# Designing a minibinder against lumazine synthase

The target is a bacterial 6,7-dimethyl-8-ribityllumazine synthase, an enzyme of riboflavin biosynthesis.

Target sequence: MSGSIVHEGTLSAAAQRVAIVAARFNDEIVSQLITGALSAHRKAGGKSADVEVVRVPGAFELPVAARRLAFAGQFTAIVALGCVVRGDTPHFDFVAGECARGLMQVALDTGVPVIFGVLTTETFEQAQERASVTRMNKGGESMHAALEMASLLTRW

Starting binder, 67 residues: GLSKEFKEALAEFRADLNSAEAFRKLLKAAKTDEDREKVYDAEVEFIEHGSNEEVAKLFADWVIENR

In silico complex, binder last:
């Protein structure tokens, strides 16, 4: 057996306050992501009062809202939720790319884990499958990642 | 506590997690913060065991309206 020290997080929501910042664009999709994330937090032992949901117009606005939440100092993780489906123009790559870059910058600047739960798909049907709480439930998976990172960073 | 009306609606929905009709009754019966907490518990059960996309959409709509 290795003598190495291993640090791991858990999926427990105990003592974890999480902010969800969620885009309204493609709300049929994003509402499923929100639902899955909230359910995952509750299944992990969380209380409704320990999650705050902030709505923004679209994925491009996610980083500035996440930054404000991270600097508030009361959240141990942030879950960013959105949906960008490839259109006929190069705007898809710009919106998705700058969103991801901005969210990473928030995490690095603040030390608060920011989970990229923004769907970036070729089709709307792919987004529906990924977001559906009864299918792939990517919102729930995003919250699981948030809880793991929050617990890791608050212990370590 | 929970009202008799709410308890009955909750039990009805829990007996058939795929029933949109039962879910609508549950939401109509939910009057207090305690009731709403139980609706969130039922959401976890639905995500674990249900499959009806109409119910999934109704949960999502309710969540947005109550947050």

The binder lays its third and fourth helices against a mostly helical surface. On helix 3, Glu37 and Asp41 form salt bridges with target Arg42, and Glu48 with target Lys43, while Tyr40 and Val44 pack alongside. Helix 4 runs past target Ser31, Gln32 and Ile34.

All structures and binding outcomes here are computed, not measured. Each mutant is built on the working design, the best one so far, and compared with it.

## D35E

Once D35E is made, the predicted interaction is greatly strengthened. Neither side chain at this helix 3 position keeps a steady hold on the target. Elsewhere, binder Tyr40 gains target Ser48 and Ile47 gains target Ser39, while other contacts lapse. Glutamate favors helices more than aspartate does, so the benefit may be indirect. This becomes the working design.

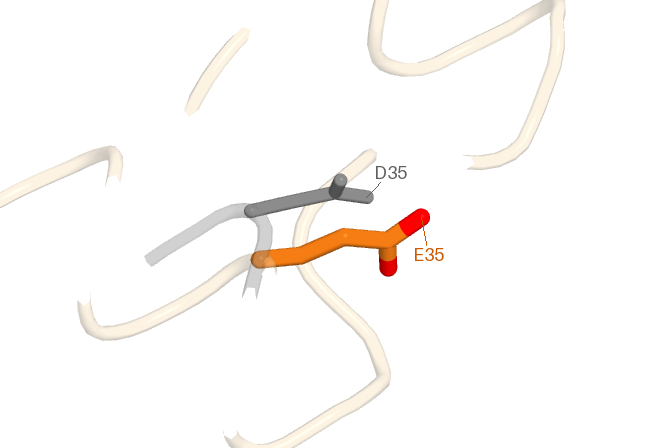
D35E, with no target residue close enough to draw; close-ups show old side chains in gray, new ones in orange and target residues in blue. Dashes in these pictures mark polar contacts in a single prediction; a bond that most other predictions lack is treated as absent in the text.

## E43H and I64P

The modelled interface after E43H and I64P is much less stable. On helix 3, His43 trades target Thr35 for Leu38 and Ser39; Pro64 shifts from target Arg55 to Val53. Proline lacks a backbone NH and may distort helix 4, though either mutation could be responsible.

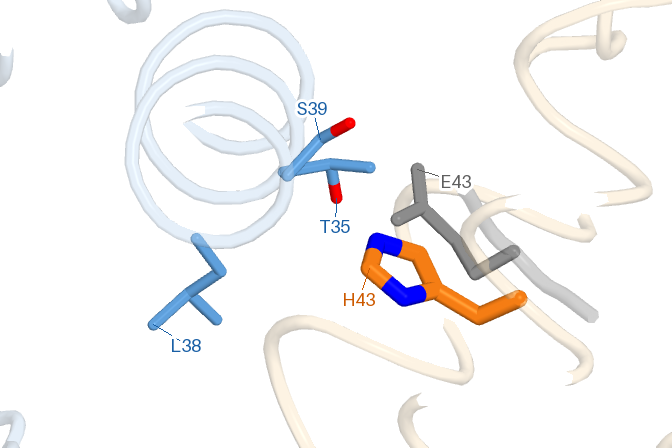
E43H with target Thr35, Leu38 and Ser39.

## Y40T

The Y40T mutant is predicted to engage the target far less strongly. Tyrosine lies against target Arg42 and Ser48, whereas threonine reaches only Arg42. A broad ring probably covers this patch better than a short side chain can.

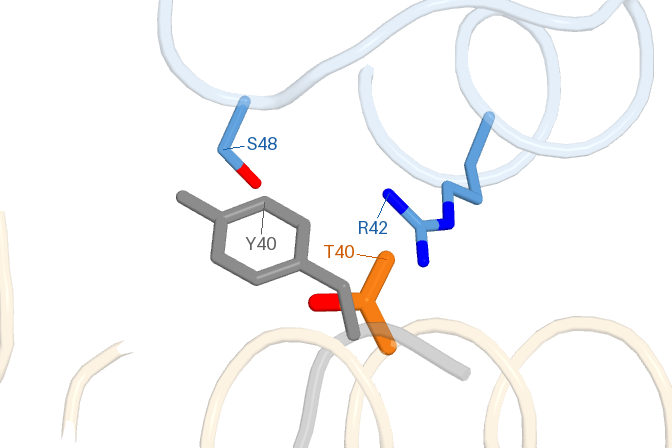
Y40T with target Arg42 and Ser48.

## V44Q and E53R

With V44Q and E53R, predicted binding weakens sharply. Val44 had nestled against target Arg42 and Lys43, and Glu53, on helix 4, had hydrogen-bonded to target Gln32 and Ser132. The mutant cannot be placed reliably, so we cannot separate the added polarity from the charge reversal.

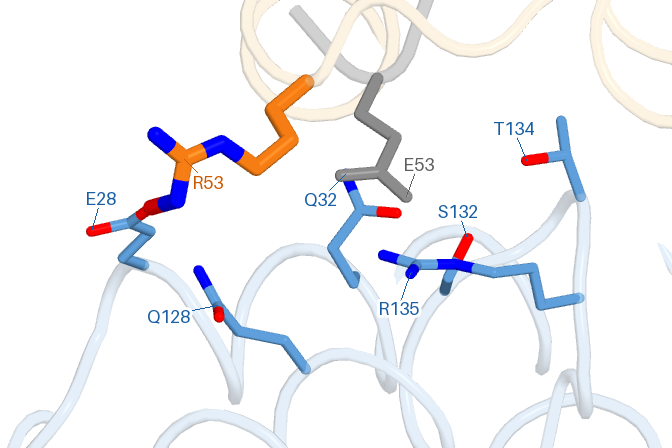
E53R with nearby target residues, including Gln32, Ser132 and Arg135.

## E43F

Once E43F is made, the computed interaction is badly undermined. Phenylalanine keeps target Thr35 and adds Ser39, but binder Glu53 and Ala56 lose backbone hydrogen bonds to target Gln32 and Thr35, respectively. A rigid ring here may unseat helix 4.

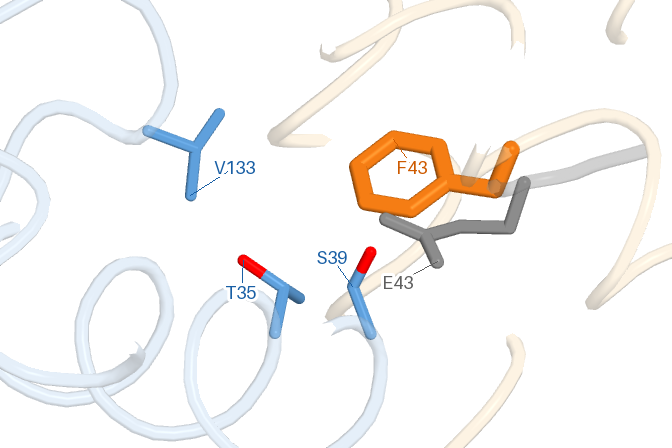
E43F with target Thr35, Ser39 and Val133.

## E37W, A56T and K57H

The interface after E37W, A56T and K57H is predicted to be much less stable, and no dependable pose emerges. Glu37 had bonded to target Arg42 and Ser48. On helix 4, Ala56 had sat against target Thr35 and Val133, and Lys57 had paired with target Asp27. Removing the charged partners is a plausible cause.

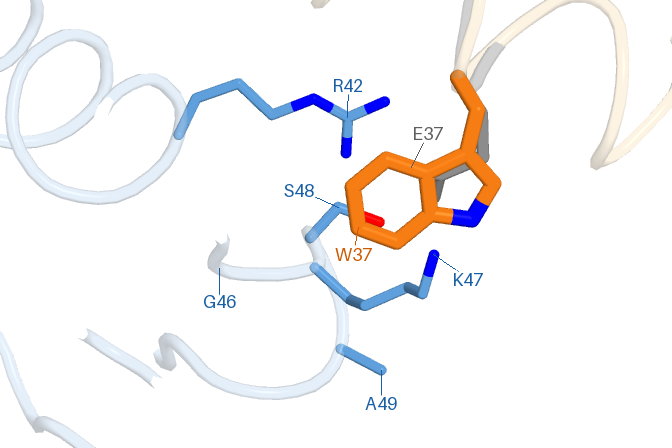
E37W, laid onto the earlier design's pose, with target Arg42, Ser48 and their neighbors.

## I47V and F59M

The mutant carrying I47V and F59M is expected to engage the target more strongly. On helix 3, Val47 keeps target Val133 but releases Ser39; on helix 4, Met59 keeps target Thr35 but releases Leu38. Meanwhile, binder Val44 reaches target Ser39, and Phe46 and Glu53 reach target Thr134. Trimming bulk may let the neighbors settle. Both mutations are carried forward.

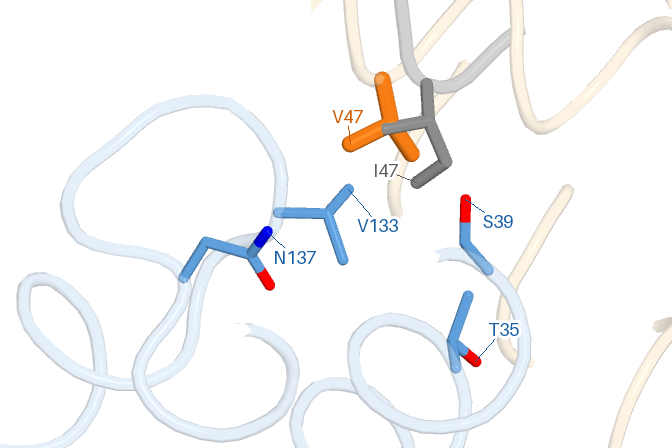
I47V with target Thr35, Ser39, Val133 and Asn137.

## Y40N, E53D and K57L

With Y40N, E53D and K57L, modelled binding weakens greatly. Asn40 still touches target Arg42 and adds a hydrogen bond to Ser48. The shorter Asp53 keeps target Thr134 but loses Ser132, while Leu57, like the lysine, only grazes target Gln32. Given Y40T, the missing ring is a likely contributor.

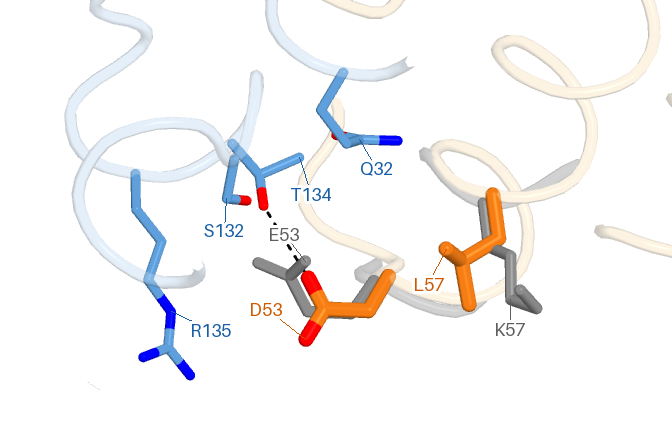
E53D and K57L with target Gln32, Ser132, Thr134 and Arg135.

## Y40T, E53D and R67K

Once Y40T, E53D and R67K are made, the predicted interaction is severely undermined. Thr40 stays on target Arg42, Asp53 exchanges target Ser132 for a salt bridge with Arg135, and the terminal Lys67 adds target Val53 and the Ser48 backbone. These gains apparently cannot offset Y40T, which was already costly alone.

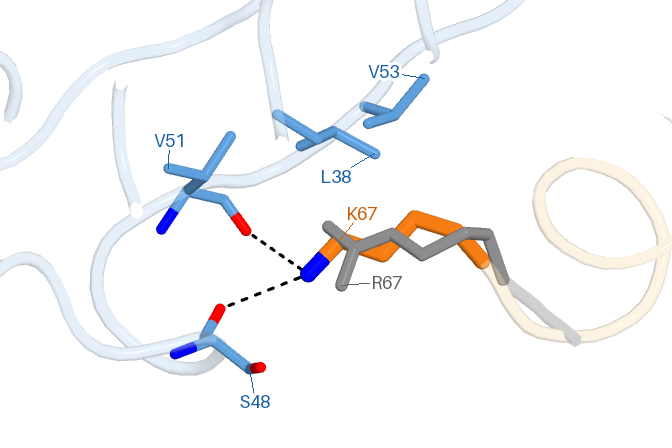
R67K with target Leu38, Ser48, Val51 and Val53.

## E43M, A56P and M59F

The computed interface after E43M, A56P and M59F is more stable. Pro56 packs against target Gln32, Thr35 and Val133, where alanine had offered a backbone hydrogen bond to Gln32. Early in a helix, proline can add nonpolar surface with little disruption. The restored Phe59 regains target Leu38, and Met43 only brushes target Thr35 and Ser39. All three enter the working design, their separate effects unresolved.

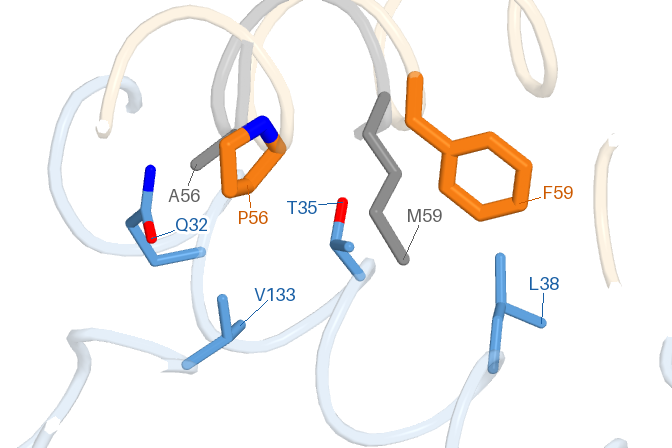
A56P and M59F, with the old binder laid onto the new pose, beside target Gln32, Thr35, Leu38 and Val133.

## E37Y, V47L and F59S

The mutant with E37Y, V47L and F59S is predicted to engage the target far less strongly and has no trustworthy pose. Tyrosine cannot replace Glu37's salt bridge to target Arg42, serine offers little of Phe59's surface to target Thr35 and Leu38, and leucine adds bulk by target Val133. Any of these could contribute.

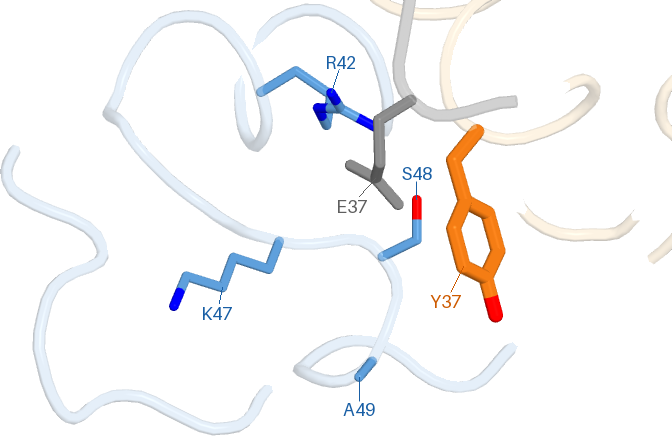
E37Y with target Arg42, Lys47, Ser48 and Ala49.

## E37V, E53D and A60K

With E37V, E53D and A60K, expected binding drops steeply. Val37 forfeits the bonds to target Arg42 and Ser48, while Asp53 retains those to target Gln32 and Ser132. On helix 4, Lys60 keeps alanine's packing on target Ser31 and Ile34 and pairs with Asp27, but approaches the positive Arg55. Both that repulsion and the loss of Glu37 may count.

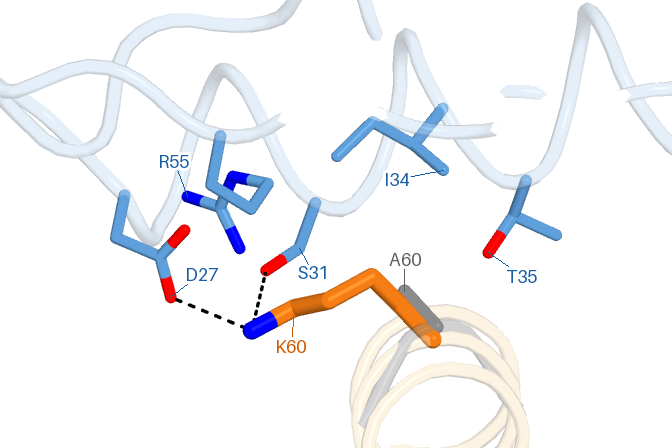
A60K with target Asp27, Ser31, Ile34, Thr35 and Arg55.

## R67K

Once R67K is made alone, the predicted interaction is essentially preserved. Arginine only skims target Val53, and lysine makes no lasting contact, so this terminal side chain seems to matter little. The working design keeps arginine.

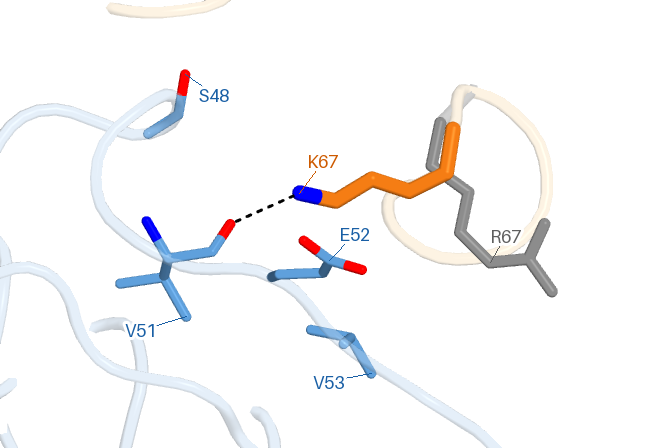
R67K with target Ser48, Val51, Glu52 and Val53.

## E37I and E53Q

The modelled interface after E37I and E53Q is less stable. Gln53 keeps the hydrogen bonds to target Gln32 and Ser132 and adds Thr134. Ile37, unable to bond through its side chain, hardly meets target Arg42 and loses Ser48, making it the likelier cause.

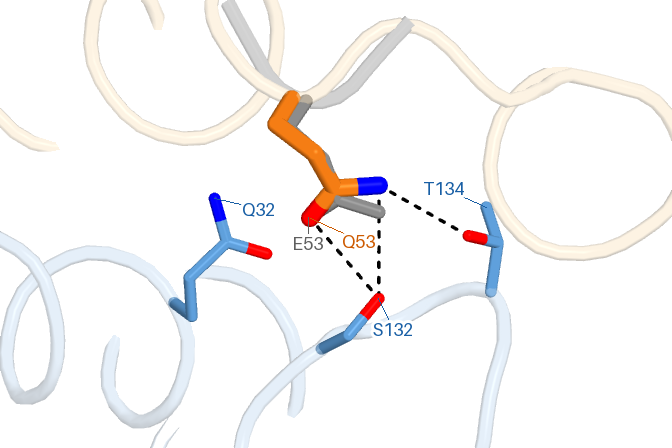
E53Q with target Gln32, Ser132 and Thr134.

## K57V

The K57V mutant is predicted to engage the target about as strongly as the working design. Lysine by now only grazes target Asp27, Ser31 and Gln32, and valine rests on Ser31. The charge appears dispensable, but the mutation is not adopted.

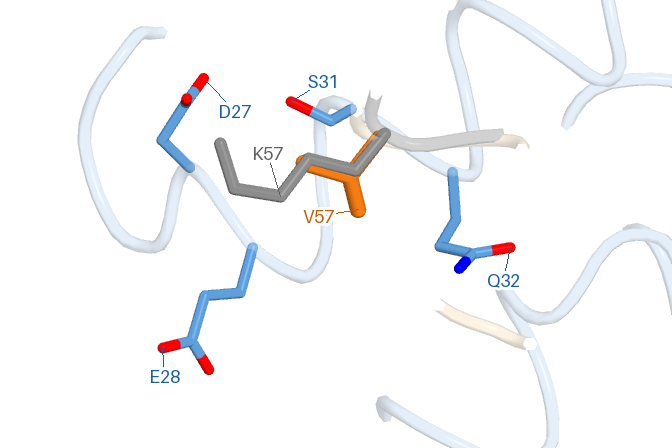
K57V with target Asp27, Glu28, Ser31 and Gln32.

## V44P, E53Q and V63H

With V44P, E53Q and V63H, computed binding weakens greatly. Pro44 loses target Ser39, and binder Glu48 loses its salt bridge to target Lys43, suggesting that a mid-helix proline disturbs helix 3. Gln53 again adds target Thr134, and His63, on helix 4, touches target Val53 as well as Leu38.

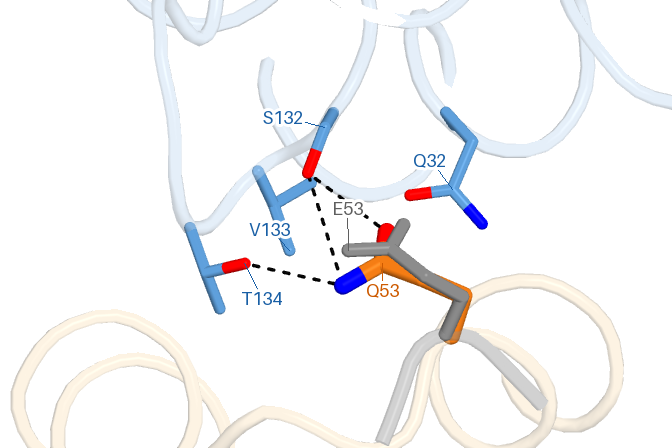
E53Q with target Gln32, Ser132, Val133 and Thr134.

## A22L, V47L and P56A

Once A22L, V47L and P56A are made, the predicted interaction is undermined. Position 22, on helix 2, has no steady target contact either way. Ala56 gives up proline's packing on target Gln32. Leu47 adds target Ser39, but binder Val44 loses that contact and Phe46 leaves target Val133 and Thr134, perhaps through crowding.

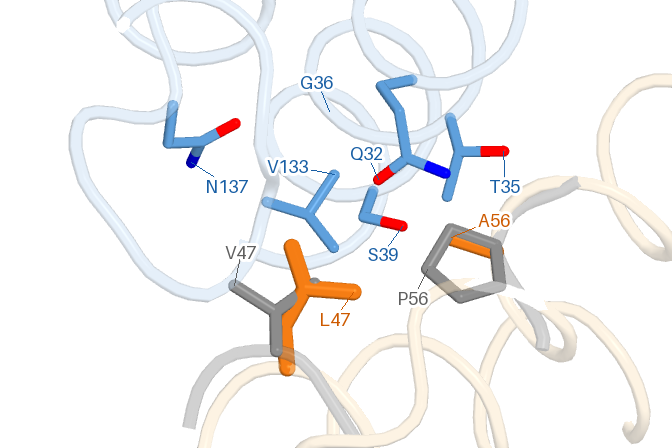
P56A and V47L with nearby target residues, including Gln32, Thr35, Ser39 and Val133.

## V47L, V63I and I64F

The interface after V47L, V63I and I64F is expected to be less stable. Ile63 still meets target Leu38, and Phe64 spreads from target Arg55 onto Ile34 and Val53. Leu47 again adds target Ser39, but binder Phe46 loses target Val133 and Ala60 loses target Ile34. The larger side chains may displace their neighbors.

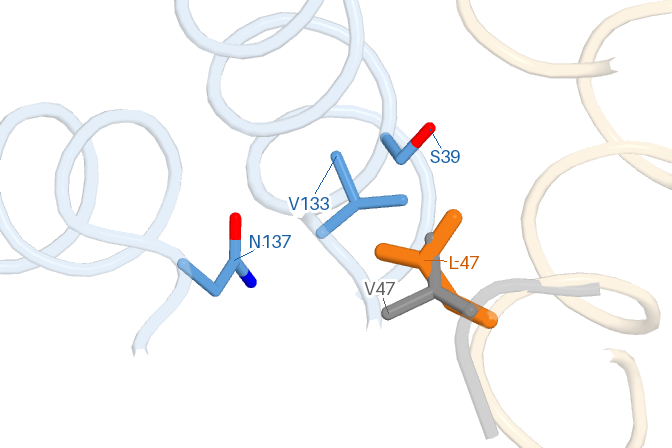
V47L with target Ser39, Val133 and Asn137.

## What the predictions favor

The best design carries D35E, E43M, I47V and A56P, with Phe59 restored. Its pose is modelled with confidence, and it is predicted to bind far better than the start.

Final binder: GLSKEFKEALAEFRADLNSAEAFRKLLKAAKTDEEREKVYDAMVEFVEHGSNEEVPKLFADWVIENR

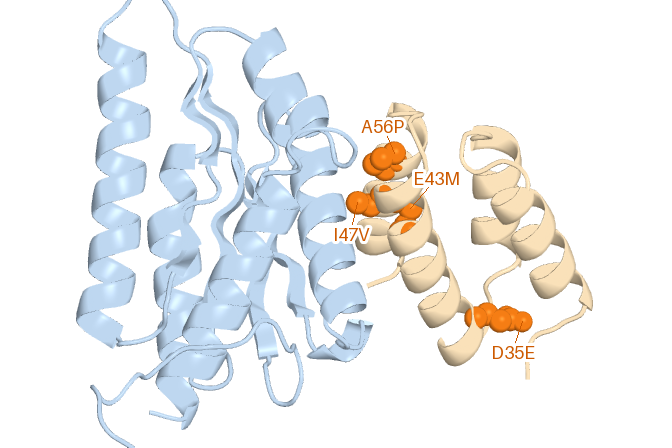
The final complex, with the target in pale blue, the binder in pale orange and side chains that differ from the start as orange spheres.

On helix 3, the predictions favor acids at 37, 41 and 48, facing target Arg42 and Lys43, and tyrosine at 40 over target Arg42 and Ser48. Every replacement of Glu37 fared worse, though none was tested alone. Compact valines at 44 and 47 sit beside Phe46, which covers target Val133 and Thr134. Away from the interface, glutamate is preferred to aspartate at 35.

On helix 4, the favored arrangement has Glu53 hydrogen-bonding to target Gln32 and Ser132, followed by nonpolar Pro56, Phe59, Ala60, Val63 and Ile64 along the strip lined by target Thr35, Ile34, Leu38 and Arg55. Positions 57 and 67 tolerate the single changes tried.

The predictions argue against a small residue at 40 or a ring at 43 and, less directly, against leucine at 47 or proline well inside a helix. Extra contacts often come with weaker predicted binding, so judge each side chain by what its neighbors keep as well as by what it touches.